Mutating a nanobody against an archaeal DGC domain protein

The starting design was a nanobody (VHH) of 116 residues, modelled against one face of a helix in a DGC domain protein from Syntrophoarchaeum. Residues are numbered sequentially along each chain shown, not by an antibody numbering scheme.

Target sequence: MRALSETVIRYRVADIPMTTDKLVIEGVRGGRRKPICLFPCSGFNIPGEAARRASAIISEEIFPDISETLGIVELTRAFIDGNTPSFRKKLGKQKVITVDGCSYQCAREFITRFLRIEPEREIVIGLGGNREEEASKLTRTRKEDIDRAVLLIKECIEEIYPKSG

Starting nanobody: EVQLQASGGGLVQAGGSLRLSCAASRSISSILRMGWYRQAPGKQRELVASIFSDGYRRYPDSVKGRFAISRDNAENTVYLQMNSLKPEDTAVYYCNTYLNVTDEFWGQGTQVTVSS

In silico complex, binder last:
Amino acid sequence: MRALSETVIRYRVADIPMTTDKLVIEGVRGGRRKPICLFPCSGFNIPGEAARRASAIISEEIFPDISETLGIVELTRAFIDGNTPSFRKKLGKQKVITVDGCSYQCAREFITRFLRIEPEREIVIGLGGNREEEASKLTRTRKEDIDRAVLLIKECIEEIYPKSG
Amino acid sequence: EVQLQASGGGLVQAGGSLRLSCAASRSISSILRMGWYRQAPGKQRELVASIFSDGYRRYPDSVKGRFAISRDNAENTVYLQMNSLKPEDTAVYYCNTYLNVTDEFWGQGTQVTVSS
């Protein structure tokens, strides 16, 4: 078995670089900004996981040309690097969709109160189907929970950019 | 494959109500999401209501509080109750389903005309 430290470091670093290499904190790469930014919550519960996973699926697979996902981790990185004004300026030029797992809407609160940006749309995933008792049990997340969140976000984007057919 | 039959359209005076029906060829409890869209002449098709297999419902602001989507699993039918209708609601209304995240099906439209 490989040394744990080498595996952990490679796993941490390697799993970030593909997405991180594409991350544009400043919005000044000379390329087009994506018109839509999905901003999911980071809650450790079923609807929070669904929000994060669905946002990634939307921005990487379904609408990669018009959307990107940035969350609290990217905001935190910007803050650490002294780049919060640039991050805010970038998001201020996009249609921000907040994707929250629950009614506390922490993602919306960060966008509105910390960054002082009005989101174009606010989505609360919730759990649905009388599963409130298991909402905190992250290990019980089903594919259907993620699929539901994907369609909620897709539907929202299609309201902003109606399908041509 | 899901076949959809929309019905219930018609002419109504402003302030009136209509109820649209969408019957599916497959059990609606197995369909991930059903929705209603509308398209007025010269305008793009827009969502007016959706309901997921788990009962979650969604409405755009333009119809929230006036329109209500519901389902009857025994009749394999989804309904759109439209209240407080306005001339701006005049459109062809279409029902739509997602069997899963990629398989989308549409029914034929039903005309709703709201006169002033």

The target helix offered the nonpolar Val150, Leu151 and Leu152 amid charged side chains. In the nanobody's CDR1, Leu32 rested on target Asp147 and Leu151, and Arg33 formed a salt bridge with Glu155. In CDR2, Phe52 and Tyr56 lay against the helix, Ser50 hydrogen bonded to Glu155, Asp54 paired with Arg148, and Arg58 with Glu155 and Glu159. CDR3 set Tyr98 against Leu151 and Lys154, Val101 against Asp147 and Val150, and Glu104 opposite Lys163.

All structures and effects described here were predicted by computer and judged at the binding interface, not measured. Each design carried one mutation, named by its position in the nanobody, and was compared with the parent sequence, meaning the best design up to that point.

Phe52Met, in CDR2, was predicted to be damaging. The phenylalanine had covered target Arg148, Leu151 and Leu152, whereas the methionine design could not be placed reliably on the target. A flexible chain may be a poor substitute for a broad, rigid ring on this patch, although no new contacts could be read to confirm it.

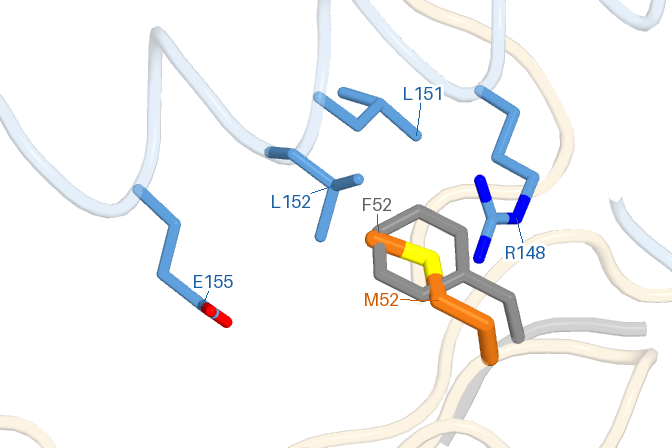
Phe52Met near target Arg148, Leu151, Leu152 and Glu155, with the old side chain in gray, the new one in orange and the target's residues in blue. The close-ups each come from a single predicted structure, whose polar contacts are dashed; the discussion ignores those that don't recur across predictions.

Thr102Tyr, in CDR3, was predicted to be advantageous. The threonine had made no consistent contact, but the longer tyrosine reached target Glu61, on another helix, and hydrogen bonded to it. A phenolic hydroxyl is a good donor to a carboxylate, and it probably gave the loop an extra anchor. This design became the parent sequence.

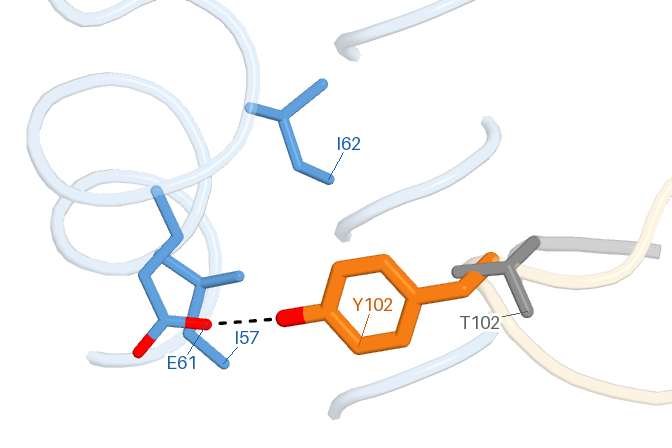
Thr102Tyr with target Ile57, Glu61 and Ile62.

Further along CDR3, Glu104Trp was predicted to be severely damaging. The glutamate had formed a salt bridge with target Lys163, and with tryptophan the model found no dependable binding arrangement. The mutation both removed a charge and added a bulky ring, and their effects could not be separated.

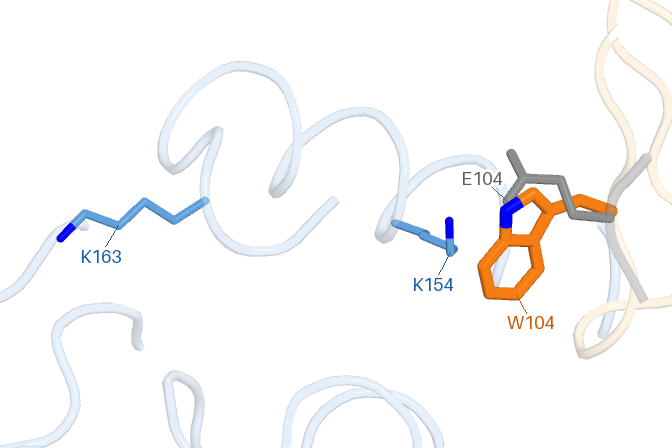
Glu104Trp with target Lys154 and Lys163.

The prediction for Phe52Lys was heavily damaging. The ring's packing on target Arg148, Leu151 and Leu152 gave way to a complex too uncertain to interpret. Lysine would put a positive charge against the leucines and near an arginine, a plausible mismatch on top of losing the ring.

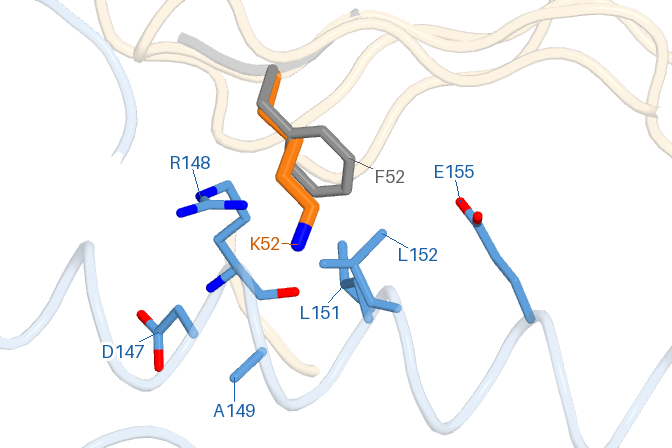
Phe52Lys, with the variant laid onto the earlier design's pose, near target Asp147, Arg148, Ala149, Leu151, Leu152 and Glu155.

Reversing a CDR2 charge with Asp54Arg was predicted to be damaging. The aspartate had paired with target Arg148, touched Gly128 and made a backbone-to-backbone hydrogen bond with Gly129. The arginine design had no trustworthy placement, perhaps because a long, positive side chain was unwelcome beside Arg148.

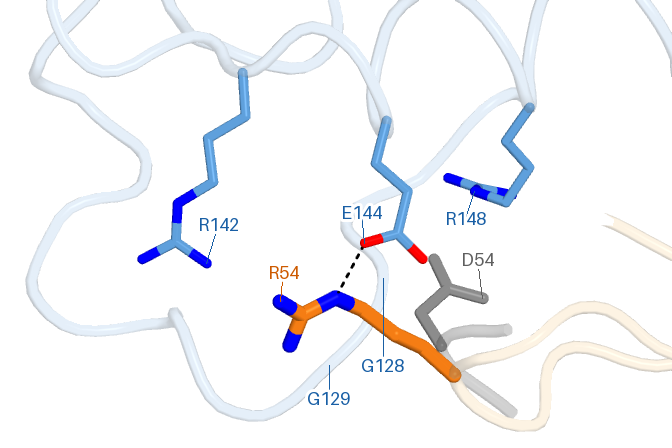
Asp54Arg with target Gly128, Gly129, Arg142, Glu144 and Arg148.

Ser50Arg, also in CDR2, was predicted to be damaging. In the parent sequence the serine only grazed target Glu155, while the arginine lay against it and formed a salt bridge. However, nanobody Arg58 lost its salt bridges to Glu155 and Glu159, and Tyr56 left Leu152. New contacts from Tyr56 to target Gly128 and from Tyr102 to Ile62 evidently did not compensate. The added arginine seems to have competed for a glutamate that already had partners.

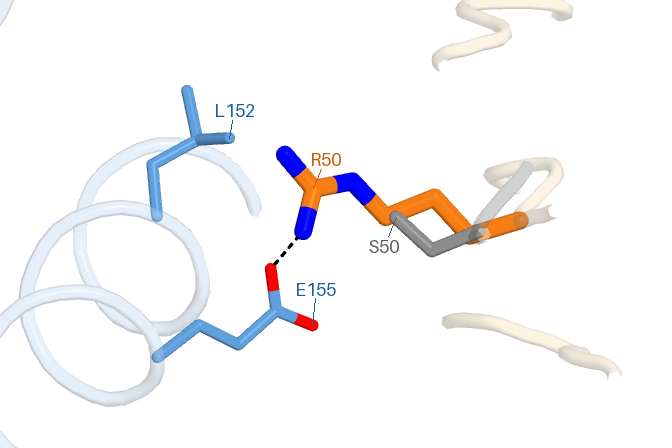
Ser50Arg with target Leu152 and Glu155.

In CDR1, Leu32Asp was predicted to be tolerated, with no clear change either way. The leucine had rested on target Asp147 and Leu151, whereas the aspartate placed a negative charge near Asp147. Nanobody Asp54 also lost its backbone bond to Gly129, and Tyr56 its contact with Arg148. These changes looked unfavorable and did not explain the neutral result. The parent sequence kept its leucine.

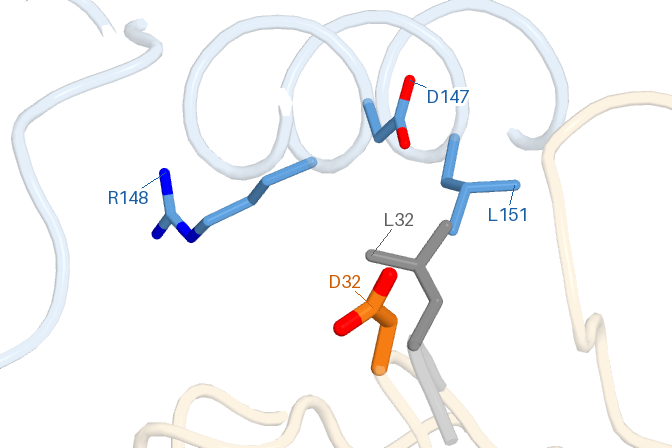
Leu32Asp with target Asp147, Arg148 and Leu151.

Asp54Asn was predicted to be advantageous. The asparagine simply lay against target Arg148, giving up the aspartate's salt bridge and its contacts with Gly128 and Gly129. Elsewhere, framework Leu47 gained contact with target Glu155 and Val101 with Ile62, while Tyr56 left Arg148. A neutral amide may have let the nanobody settle differently, since an exposed salt bridge often barely repays the cost of shedding water. The parent sequence now carried Asp54Asn/Thr102Tyr.

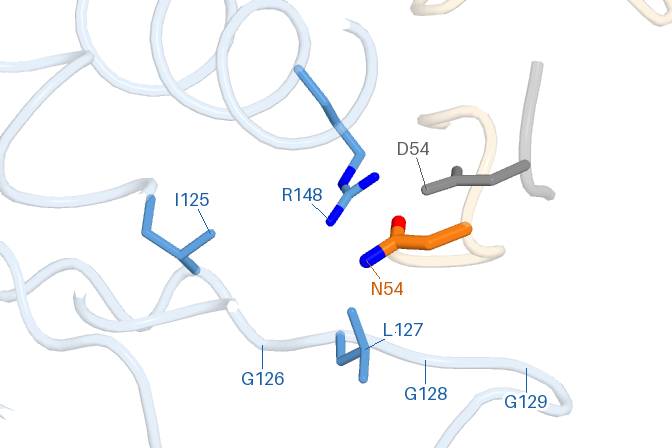
Asp54Asn with target Ile125, Gly126, Leu127, Gly128, Gly129 and Arg148.

Tyr102Phe, which removed only a hydroxyl, was predicted to be strongly damaging. In this parent the tyrosine hydrogen bonded to target Glu61 and leaned on Ile62. Phenylalanine merely brushed Glu61, and neither it nor neighboring Val101 retained contact with Ile62. The comparison suggested that the hydroxyl held this part of CDR3 in place, which the ring alone could not do.

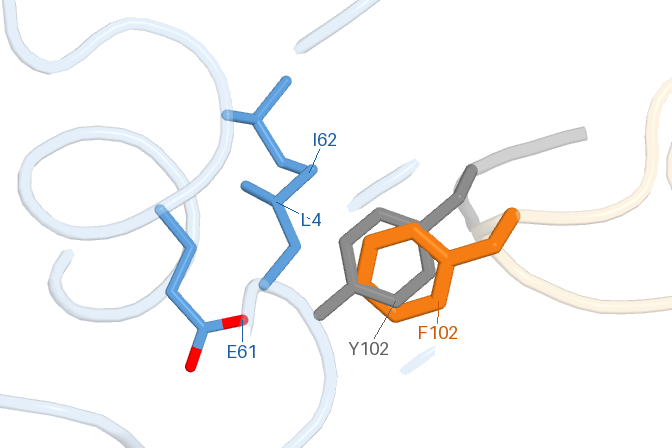
Tyr102Phe with target Leu4, Glu61 and Ile62.

For Asn54Thr, the predicted effect was damaging. Threonine touched target Arg148 as asparagine had, but nanobody Phe52 lost its own contact with that residue. Being neutral and polar was therefore not enough, and branching close to the backbone may have disturbed the local fit.

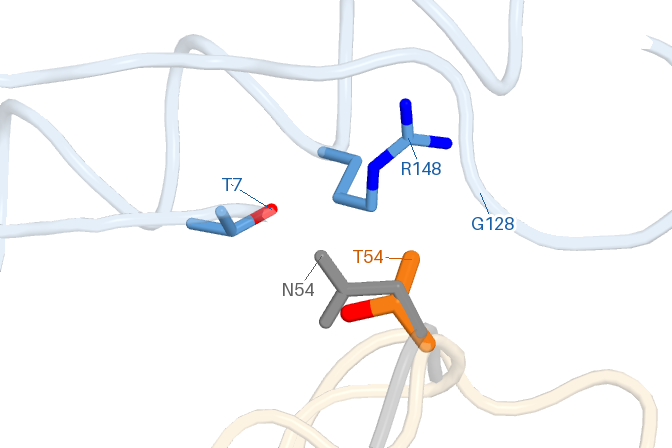
Asn54Thr, with the old binder laid onto the new pose, near target Thr7, Gly128 and Arg148.

Tyr102Pro was predicted to be damaging. The tyrosine's contacts with target Glu61 and Ile62 disappeared, and proline made no lasting ones. The backbone of Val101 gained hydrogen bonds to target Lys143 and Asp147, and Leu32 reached Arg148, but Val101 left Ile62 and Glu104 parted from Lys163. CDR3 appeared to have shifted, with new bonds that did not replace the anchor on Glu61.

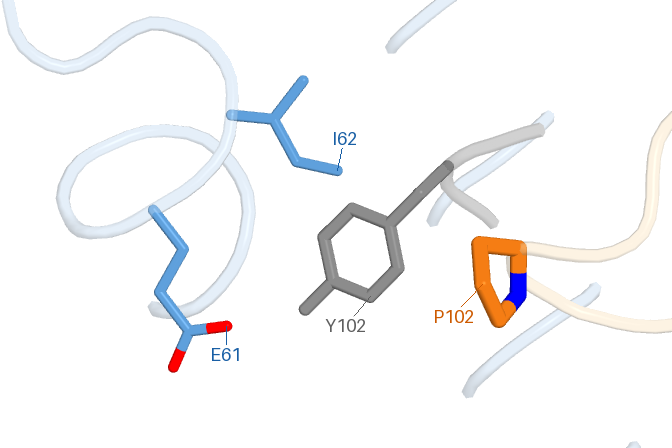
Tyr102Pro with target Glu61 and Ile62.

Tyr98Asn, in CDR3, was predicted to be advantageous. The tyrosine had lain against target Leu151 and Lys154, and the smaller asparagine kept only Leu151. Val101 also lost contact with Ile62 and Leu151, and Glu104 lost its salt bridge to Lys163, so the contacts did not account for the gain. They did suggest that this salt bridge was dispensable, and that its loss alone was unlikely to explain Glu104Trp. The parent sequence became Asp54Asn/Tyr98Asn/Thr102Tyr.

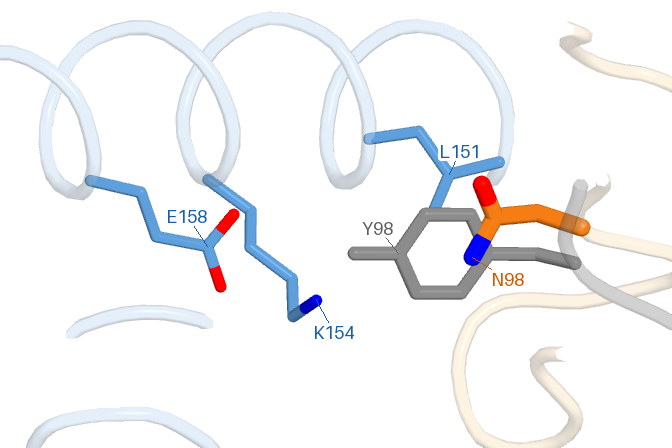
Tyr98Asn with target Leu151, Lys154 and Glu158.

The CDR1 mutation Arg33Thr was predicted to be very damaging. Arginine had both touched target Leu151 and formed a salt bridge with Glu155, while threonine kept only the leucine contact. Nanobody Leu47 and Arg58 also stopped packing against Glu155. Short and uncharged, threonine could not pair with the glutamate, and the surrounding interface seems to have loosened as a result.

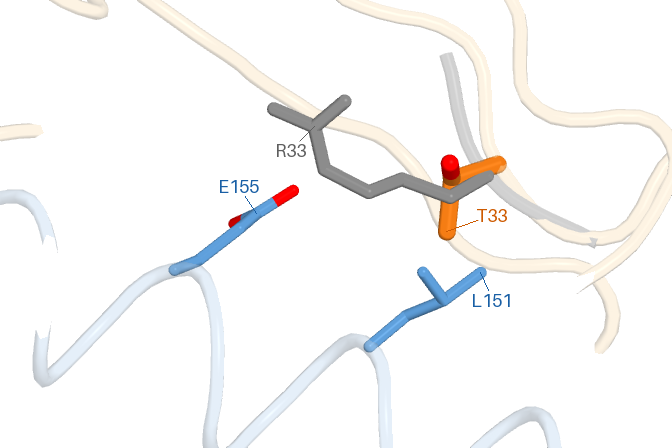
Arg33Thr with target Leu151 and Glu155.

Phe52Met, now made in the updated parent sequence, was predicted to be damaging. This time its contacts could be read: phenylalanine had spanned target Arg148, Leu151, Leu152 and Glu155, but methionine reached only the leucines. Asn54 gained a hydrogen bond to the backbone of target Leu127, which did not offset the change. The breadth of the ring thus seemed to matter as well as its nonpolar character.

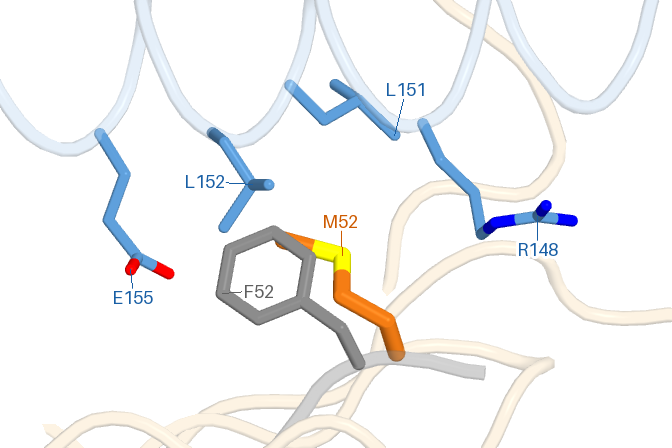
Phe52Met with target Arg148, Leu151, Leu152 and Glu155.

Asn54His was predicted to be tolerated, leaving the design about level with its parent. Histidine kept the contact with target Arg148 and added a hydrogen bond to the backbone of Ile125, while Val101 regained Ile62. The additions brought no clear benefit, and asparagine was retained. Both side chains are flat, polar and usually uncharged, which may be why either suited the site.

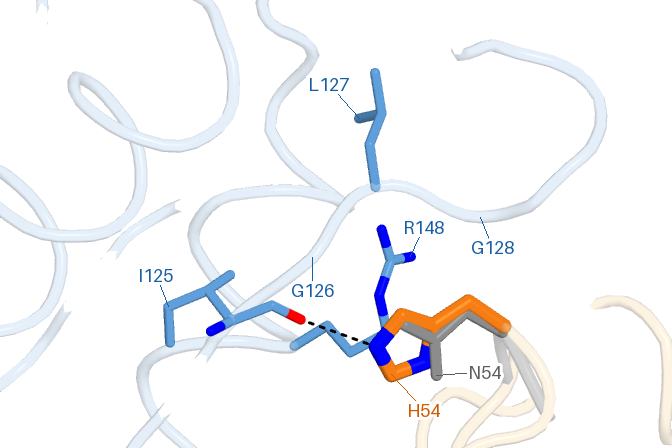
Asn54His with target Ile125, Gly126, Leu127, Gly128 and Arg148.

The best design overall was Asp54Asn/Tyr98Asn/Thr102Tyr. It was predicted to be far better than the starting nanobody, and its interface was modelled with confidence.

Final nanobody: EVQLQASGGGLVQAGGSLRLSCAASRSISSILRMGWYRQAPGKQRELVASIFSNGYRRYPDSVKGRFAISRDNAENTVYLQMNSLKPEDTAVYYCNTNLNVYDEFWGQGTQVTVSS

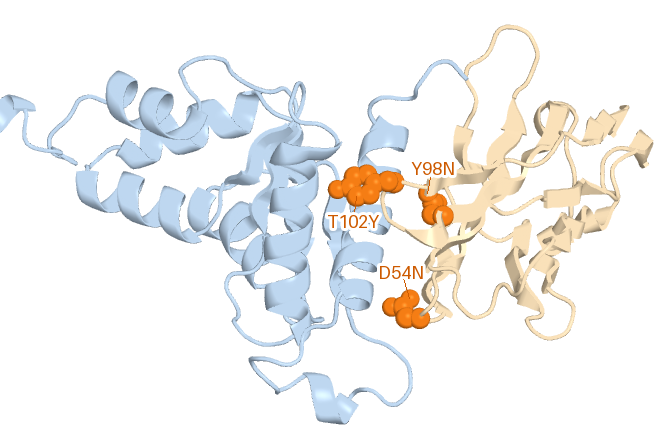
The whole final complex, with the target in pale blue, the nanobody in pale orange and the side chains that differ from the start as orange spheres.

Taken together, the predictions favored a binder that covered the target's Leu151 and Leu152, paired with Glu155 and reached across to Glu61. In this nanobody, that meant a broad aromatic ring at position 52, an arginine at 33 and a tyrosine, with its hydroxyl, at 102. Arg58 also paired with Glu155 and Glu159, although it was never mutated itself. Beside target Arg148, asparagine or histidine was preferred at position 54. Asparagine was favored over tyrosine at 98 for reasons that remained unclear, and position 32 accepted either leucine or aspartate.

The predictions argued against methionine or lysine at 52, threonine at 33, arginine or threonine at 54, phenylalanine or proline at 102, and tryptophan at 104. They also disfavored crowding target Glu155 with another arginine from position 50. Extra contacts were no guarantee of improvement, and the favored designs kept the packing on the leucines and the pairing with Glu155 while giving up salt bridges at the edges of the site.